Interviewer: The target is a DUF5017 domain-containing protein from Pinibacter, possibly just one domain of it: MKTKGLLFGLIAIVSTFTLGSCKKDNTPSNSFSYNSQSYETLYAFGAGESSGSASYTDVTFLSYNPTLSATTTKVSAGFIEFGSFPLAAGTYTYKAFDDPAFDATKNFADADFGINMNFKDGDYDDASGTQLNEADITSGTITVEKSGDVYTFTYNITYKTGTVSGRYNGKVTGL

The starting nanobody, numbered sequentially along its chain, is: DVQLQASGGGSVQAGGSLRLSCVASQNISSLPIMGWYRQVPGSQRERVALIKVVVTSYAGSVEGRFTISRDNAKNSIYLQMNNLKPEDSAVYYCRASGTQIYWGQGTQVTVSS

Folding the sequences together gives this model.
């Protein structure tokens, strides 16, 4: 479980980056880009609830599977919170939570991304790498599609420092 | 299933500090979302602080005063609450989320003027 033998995953990531030269025909479908760099997010986890008049669905996109032993030393991740449960398909546009026109059926206010953060023994250092925080969002769109138990998220979120564009297609563990 | 045990609540004067603890019955390091929520009677439960896999976020009303942390070796999360105000009085609940949402039982925090 706490094995060091999975350095293969790290080596494969480095080898793919070196061999792939990010301009090849086979662009990763489950990834996001920021400042012309792509970061894989092969796994997605979600949870949500409705409590009285409050509802939410949280979705996390990860560069690694946290249910498996891993020896990766860097991780990238995205987090999006929707104000509804169950999560409805549709297009959500950015509005600050305190905007009087905020409508959870049409808007999102919370999306965070971490890029190349140090990672050791299930712990990550969010003071390392690059952090993109919801307080810095200036605009954005997230489209959610659902077919059976398969989701497609397509997002384009502009922060003060740049734009995150990404996509995830697959099951979301927990939804 | 995961059982969460919250503790550390109590009564304190405004300006004081408390540290809440939440211990899980099993390994929670793989869970993507962990955090603290609070609820005043008659109101909706509200988020206080979340650890979201690779980022940490706080409600605006507590930012700079509260700190969430995690100790994976002890299967625990904590909420350090400094410079407490009467409006911080509530029942505090810990949460861990993965394929299901797990809640601890609440711990009461009461801040007097």
């Amino acid at each position: 479980m706490k094995t060091k033998g999975l350095l293969f995953g790290l080596i494969a990531i480095v080898s793919t980056f070196t061999l792939g030269s990010c301009k090849k025909d086979n662009t990763p479908s489950n990834s996001f880009s920021y400042n012309s760099q792509s970061y894989e997010t092969l796994y997605a986890f979600g949870a949500g609830e409705s409590s009285g008049s409050a509802s939410y669905t949280d979705v996390t996109f990860l560069s690694y599977n946290p249910t498996l032993s891993a020896t990766t030393t860097k991780v990238s991740a995205g987090f999006i919170e929707f104000g509804s449960f169950p999560l409805a398909a549709g297009t959500y546009t950015y509005k600050a939570f305190d905007d009087p026109a905020f409508d959870a059926t049409k808007n999102f206010a919370d999306a965070d991304f971490g890029i190349n953060m140090n990672f050791k023994d299930g712990d990550y250092d969010d003071a390392s790498g690059t952090q993109l925080n919801e307080a810095d969002i200036t605009s954005g769109t997230i489209t959610v599609e659902k077919s059976g138990d398969v989701y497609t998220f397509t997002y384009n979120i502009t922060y003060k420092t740049g734009t995150v564009s990404g996509r995830y297609n697959g099951k979301v563990t927990g939804l | 299933d995961v059982q969460l045990q919250a503790s550390g609540g109590g009564s304190v004067q405004a300006g004081g500090s408390l540290r809440l603890s939440c211990v899980a019955s099993q390994n929670i390091s793989s869970l993507p979302i962990m955090g603290w929520y609070r609820q005043v009677p008659g109101s909706q439960r509200e988020r206080v602080a979340l650890i979201k896999v690779v980022v940490t976020s706080y409600a605006g009303s507590v930012e700079g005063r509260f700190t969430i942390s995690r100790d994976n070796a002890k299967n625990s999360i904590y909420l350090q609450m400094n410079n407490l105000k009467p409006e911080d009085s509530a029942v505090y609940y810990c949460r861990a989320s993965g394929t299901q949402i797990y809640w601890g039982q609440g711990t009461q925090v009461t801040v007097s003027s």

Designer: All structures and outcomes here are computed rather than measured, with each effect taken from a comparison of predicted interfaces.

Interviewer: The first mutant is K52R, in the nanobody's CDR2. The lysine lies against the target's F79 and forms salt bridges with its D110 and D112. What does arginine do?

Designer: It is predicted to weaken binding, so the starting design stays. The mutant has no reliable placement on the target, which leaves its contacts unknown. The charge is preserved, so perhaps arginine's broad, flat tip fits less easily than lysine's compact one.

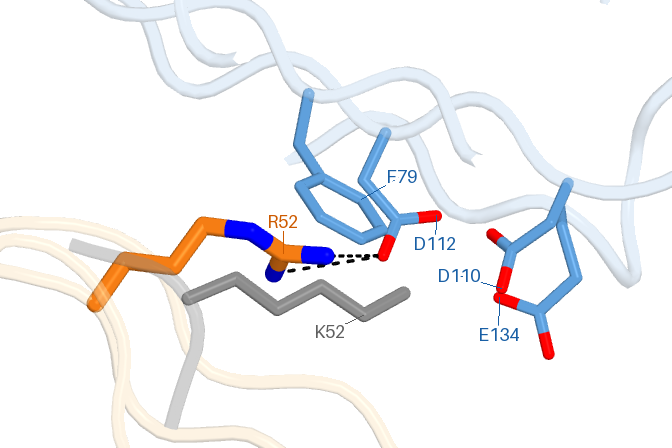
K52R beside the target's F79, D110, D112 and E134, with the old side chain in gray, the new one in orange and target residues in blue. Dashes in these pictures mark polar contacts in a single prediction; some don't hold up in repeat predictions, and the text doesn't count them.

Interviewer: What about S57Y, also in CDR2, where the serine only grazes the target's E134?

Designer: Predicted binding is essentially unchanged, and the mutation is not kept. Tyrosine hardly reaches E134 either, although the nanobody's T99 gains contact with the target's T173. Position 57 probably lies at the rim, where a large ring has little to press against.

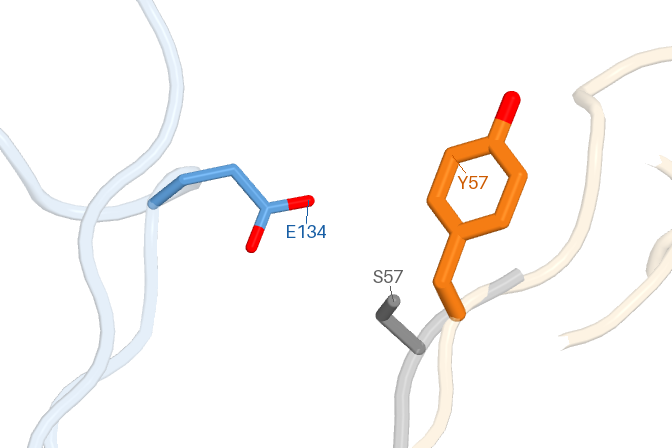
S57Y with the target's E134.

Interviewer: Next come V54I and S57D in CDR2, together with S97G in CDR3. V54 rests on the target's A77, G114 and M117, while S57 brushes its E134 and S97 its A47.

Designer: This is expected to be a weaker binder, so we stay with the start. Its position on the target is too uncertain to read contacts from. Isoleucine might crowd its site, aspartate might repel E134, or glycine might loosen the loop, but the effects can't be separated.

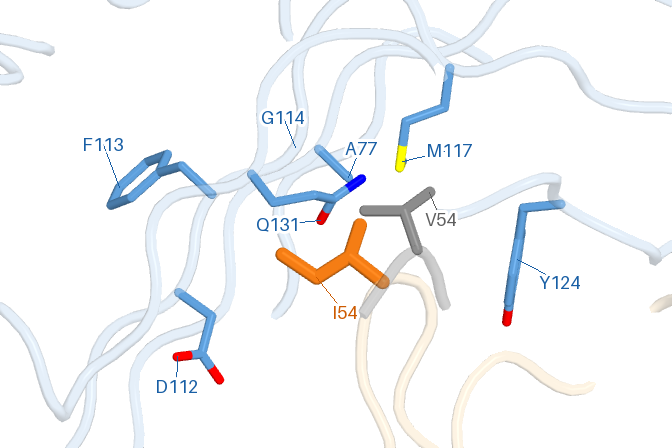
V54I among target residues including A77, G114, M117 and Y124.

Interviewer: In CDR3, I101 lies across the target's A47, G48, E49 and Y56. How does I101V fare?

Designer: The mutation is predicted to stabilize the complex, making this the best design so far. Valine reaches the same residues with one carbon fewer, and the nanobody's T99 now meets the target's G174. The loop may settle a little differently, but such similar contacts don't really explain the gain.

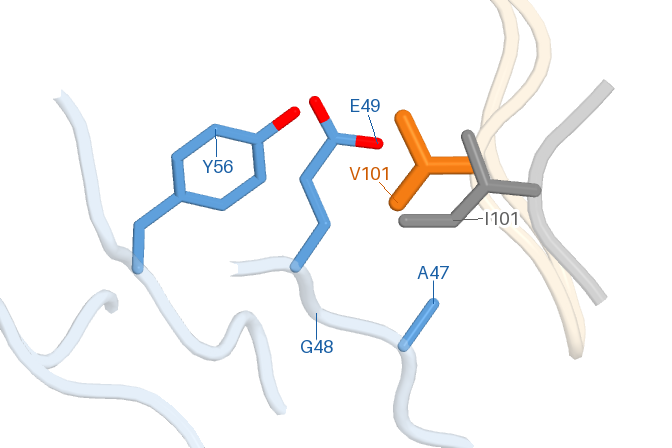
I101V with the target's A47, G48, E49 and Y56.

Interviewer: Then P32L, in CDR1. In the best design so far, the proline makes only glancing contact with the target's T60.

Designer: Leucine is predicted to strengthen binding greatly, and it is carried forward alongside V101. It nestles against the target's F45, L62 and P66, while the neighboring I33 picks up the target's T60. In CDR2, V53 loses its packing against the target's Y124, and V54 against A77. The likely benefit is that leucine covers a hydrophobic patch that proline's short ring couldn't reach.

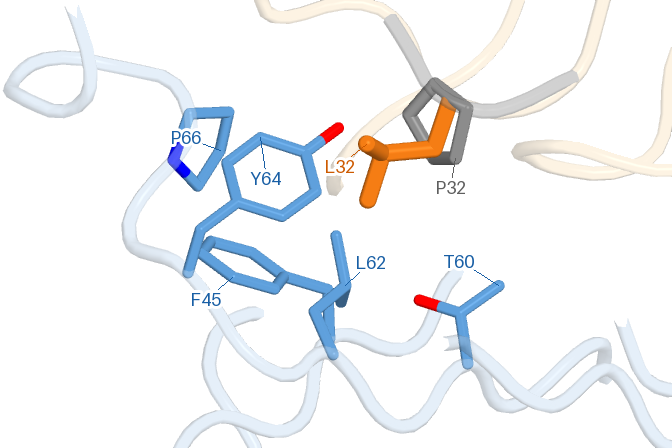
P32L with the target's F45, T60, L62, Y64 and P66.

Interviewer: Now L31M in CDR1, S57T in CDR2 and G98I in CDR3. L31 has no consistent contact, S57 skims the target's D112, N133 and E134, and G98 skims its F45, G46 and A47.

Designer: Together they give what is expected to be a stronger binder, and all three join the best design so far. I98 packs against the target's F45, whereas M31 and T57 engage no more than their predecessors. Elsewhere, the nanobody's V54 gains the target's V75, T56 makes a backbone hydrogen bond to Y124 and R70 leans on D123, though I33 lets go of T60. Covering more of F45 is a plausible reason, but this mutant can't assign the credit.

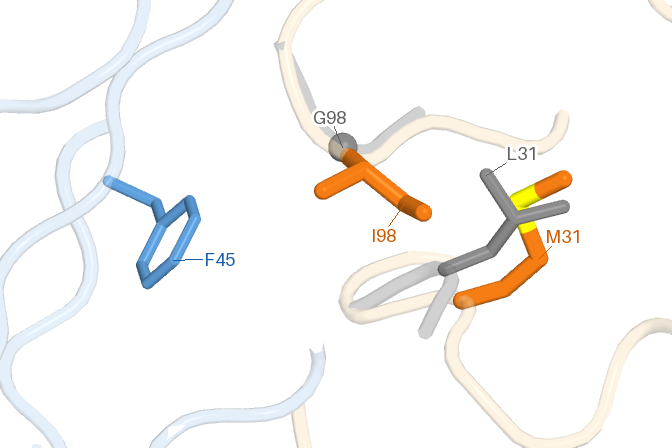
G98I and L31M, shown with the target's F45.

Interviewer: Back in CDR2, V55 sits against the target's D112 and F113. What happens with V55P?

Designer: Proline is predicted to destabilize the complex, so valine stays. The new residue touches the target's Q131 instead. The nanobody's K52 loses its salt bridges to D110 and E134 and its packing on D112, despite gaining a backbone hydrogen bond to Y124. Valine probably helps seat the loop so that the lysine can meet those acidic target residues.

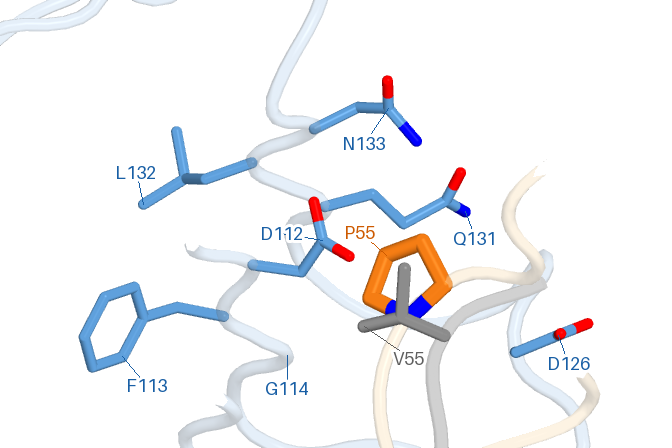
V55P among target residues including D112, F113 and Q131.

Interviewer: Its neighbor V54 is now surrounded by the target's V75, G114, M117, F119 and Y124. What about V54Y?

Designer: That is expected to be a much weaker binder, and it is dropped. Tyrosine contacts the target's A77, M117 and Y124 but no longer V75, G114 or F119. The nanobody's T56 also loses its backbone hydrogen bond to Y124, and R70 its packing on D123. This largely hydrophobic pocket seems too tight for the ring, which would push the loop out of place.

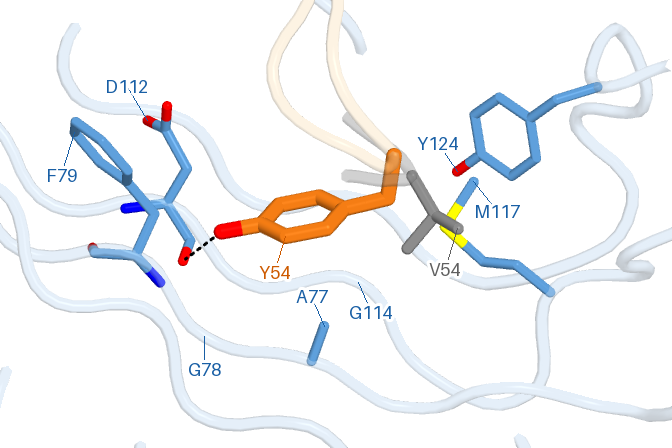
V54Y among target residues including A77, G114, M117 and Y124.

Interviewer: In CDR3, I98 rests on the target's F45. Does I98L make a difference?

Designer: The complex is predicted to be about as stable as before, and isoleucine is retained. Leucine covers F45 too, suggesting that the ring wants a hydrophobic partner of about this size and cares little where it branches.

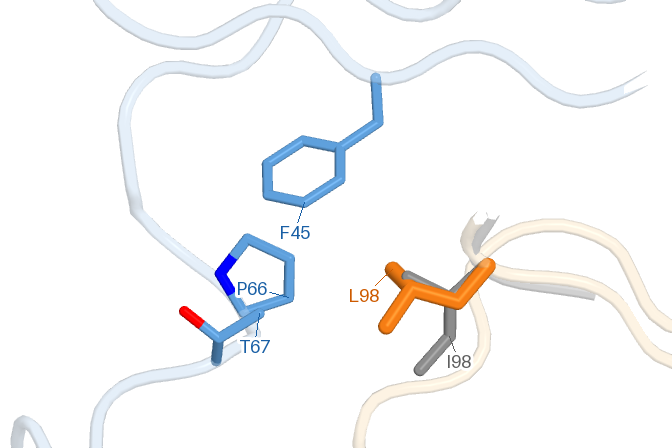
I98L with the target's F45, P66 and T67.

Interviewer: V101I restores the original CDR3 residue. The valine currently contacts the target's A47, G48 and E49.

Designer: This time there is no appreciable change in predicted binding, so V101 remains. Isoleucine adds the target's Y56, but the nanobody's R95 loses its packing there and I33 loses the target's D58. Those changes may cancel. Valine's earlier advantage apparently depends on the rest of the design.

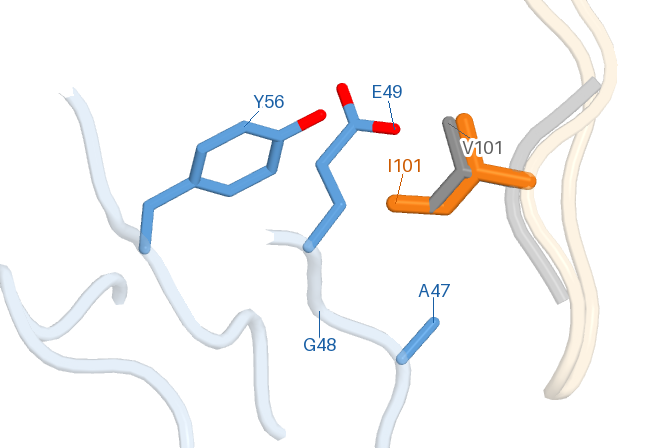
V101I with the target's A47, G48, E49 and Y56.

Interviewer: S30, in CDR1, now only brushes the target's P66. What does S30E bring?

Designer: It is expected to bind about equally well and isn't adopted. Glutamate has the same faint contact with P66. Its charge probably stays out in water, where it neither helps nor hurts.

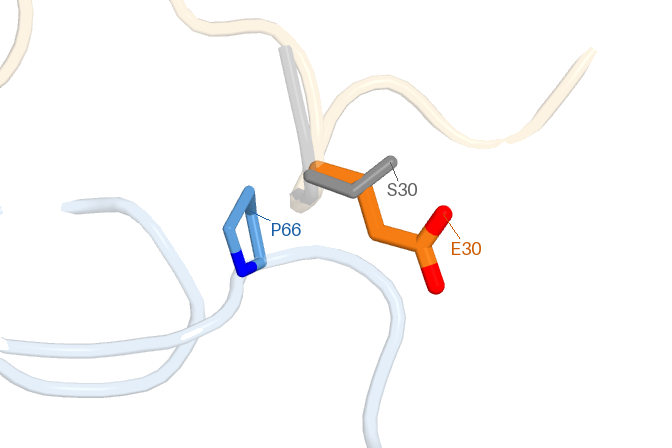
S30E with the target's P66.

Interviewer: And I33V, in the same loop? The isoleucine lies against the target's D58 and F79.

Designer: The prediction is level with the best design so far, which keeps I33. Valine holds on to F79 and gives up D58. That suggests the contact with the aromatic ring is the more useful one, as would suit a nonpolar side chain.

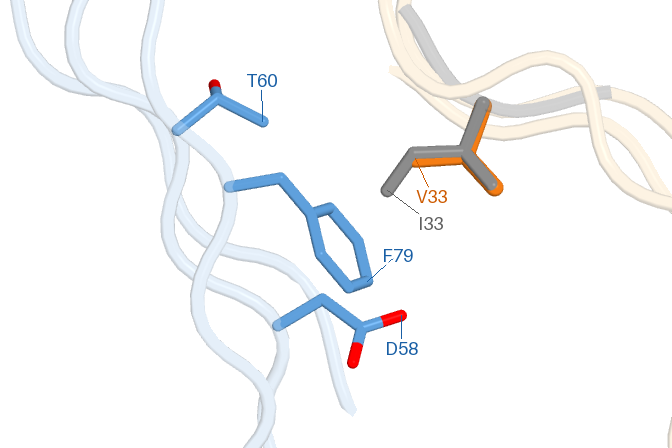
I33V with the target's D58, T60 and F79.

Interviewer: V55A returns to the CDR2 valine that packs against the target's D112 and F113.

Designer: Alanine is predicted to weaken binding sharply, and it is not carried forward. It leaves both residues and merely grazes the target's N133. The nanobody's K52 stops packing on D112, and V54 shifts from the target's V75 and M117 toward A77 and G78. As with proline, losing valine's branched side chain appears to unseat the neighboring residues too.

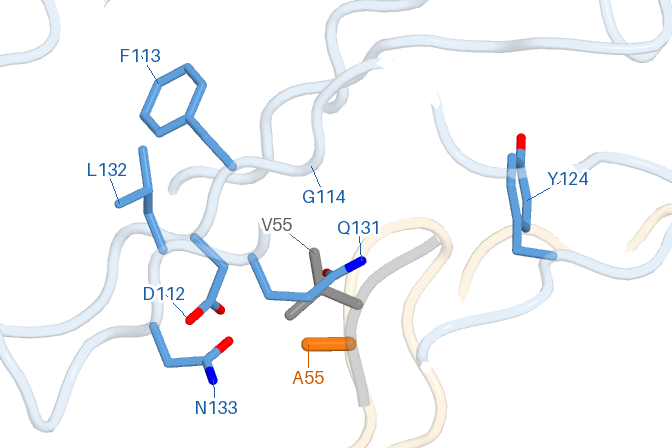
V55A among target residues including D112, F113 and N133.

Interviewer: What about I98P, replacing the CDR3 isoleucine that covers the target's F45?

Designer: A large destabilization of the complex is predicted, so I98 stays. Proline loses F45 and only skims the target's G46 and A47. Since leucine was tolerated, reaching F45 probably matters, though proline's rigid backbone could also distort the loop.

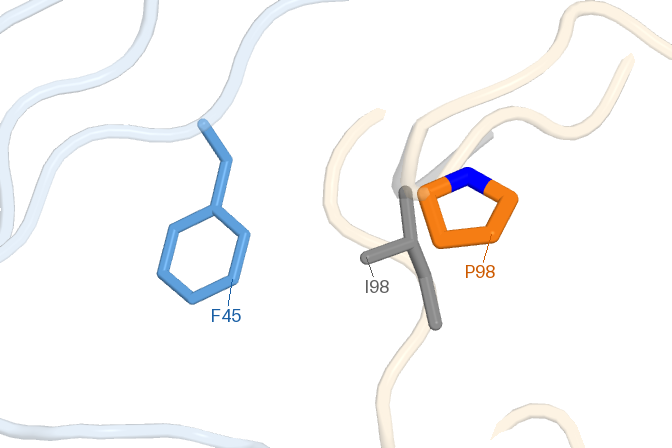
I98P with the target's F45.

Interviewer: The next mutant combines V53H in CDR2 with S97Y and I98M in CDR3. V53 contacts the target's T60, L62 and A77, S97 lightly touches its A47, and I98 sits on its F45.

Designer: It is expected to be a far weaker binder, and none of the mutations is kept. Yet H53 packs against the target's L62, Y64 and F119 and hydrogen-bonds to Y64. Y97 reaches the target's A47 and hydrogen-bonds to its D58, and M98 touches F45 and T67. Meanwhile the nanobody's V101 loses A47 and G48, and I33 loses D58. The bulkier residues may displace existing packing that their new bonds can't make up for, but no single mutation can be blamed.

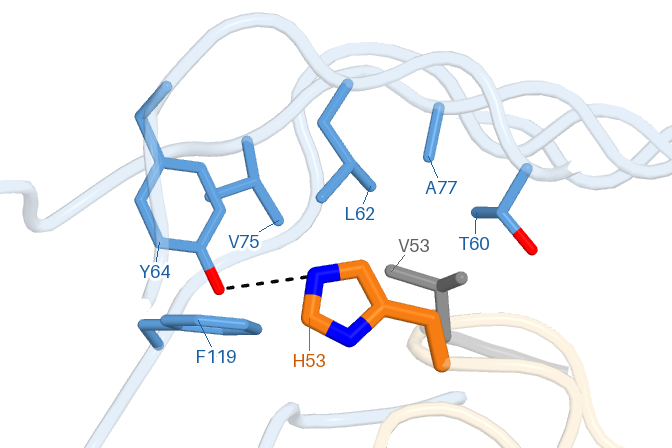
V53H among target residues including T60, L62, Y64, A77 and F119.

Interviewer: Now V53L and V54I in CDR2, with V101A in CDR3. V53 lies on the target's T60, L62 and A77, V54 fills the pocket between V75, G114, M117, F119 and Y124, and V101 covers A47, G48 and E49.

Designer: These are predicted to destabilize the complex severely, leaving the best design so far in place. L53 keeps L62 and adds Y124, I54 shifts toward the target's A77, F79, D112 and F113, and both form backbone hydrogen bonds to Y124. A101 has no lasting contact, and the nanobody's K52 loses its salt bridge to E134. Crowding in CDR2, lost packing in CDR3, or both could be responsible.

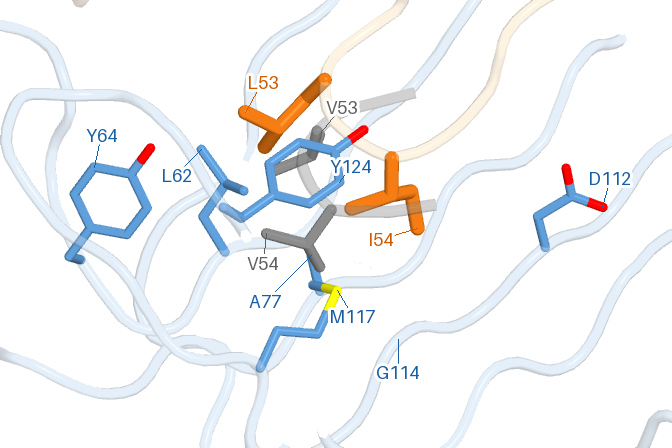
V54I and V53L among target residues including L62, A77, M117 and Y124.

Interviewer: T56, in CDR2, hydrogen-bonds to the target's Y124 and has backbone hydrogen bonds with both Y124 and Q131. How does T56E do?

Designer: It is predicted to leave binding much as it was, so threonine remains. Glutamate still hydrogen-bonds to Y124 and packs against it, but lacks those backbone bonds and sits near the target's similarly charged D126. New hydrogen bonds from the nanobody's V54 backbone to Q131 and from N72 to D123 may compensate.

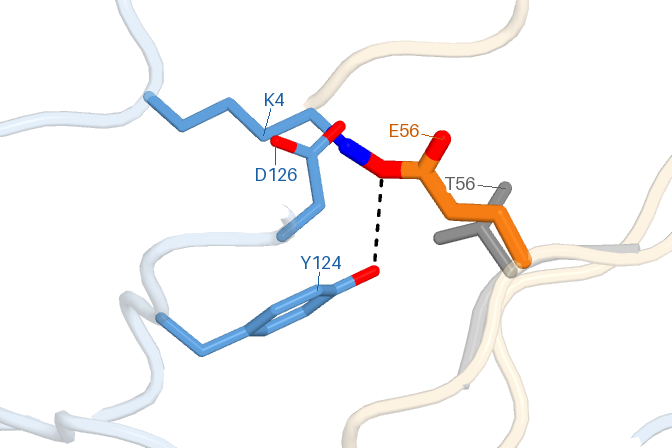
T56E with the target's K4, Y124 and D126.

Interviewer: Which design comes out best overall?

Designer: The one carrying L31M, P32L, S57T, G98I and I101V. It has a confidently modelled interface and is expected to be a much stronger binder than the start. Its sequence is: DVQLQASGGGSVQAGGSLRLSCVASQNISSMLIMGWYRQVPGSQRERVALIKVVVTTYAGSVEGRFTISRDNAKNSIYLQMNNLKPEDSAVYYCRASITQVYWGQGTQVTVSS

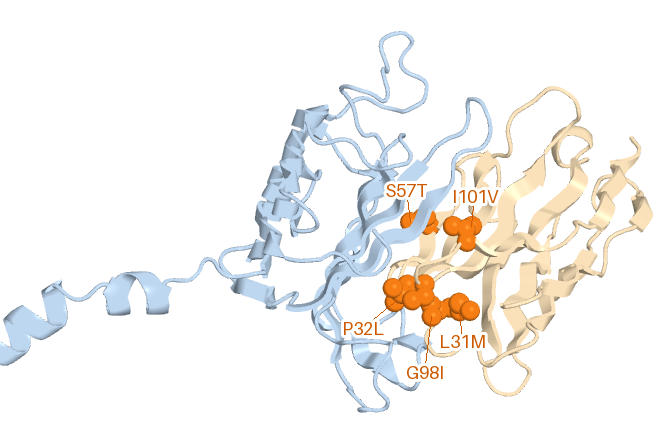
The final complex, with the target in pale blue, the nanobody in pale orange and side chains that differ from the start as orange spheres.

Interviewer: So what does this target want from a binder?

Designer: The predictions favor hydrophobic cover for the target's F45, L62 and P66. Leucine at nanobody position 32 gives the clearest gain, and isoleucine or leucine at 98 supports it. In CDR2 they favor lysine at 52, facing the target's acidic D110, D112 and E134, then valines at 53 through 55. V54 fits the pocket around the target's M117 and F119, and V55 braces against D112 and F113, while the evidence for V53 comes only from combined mutants.

Either valine or isoleucine serves at nanobody positions 33 and 101, and positions 30, 56 and 57 show some tolerance. The nanobody's R47, R95 and W103 make polar contacts with the target's D110, D58 and E49, respectively, but were never varied. The predictions argue against arginine at 52, tyrosine at 54, alanine or proline at 55 and proline at 98, and against adding bulk or hydrogen bonds at the expense of packing that already fits.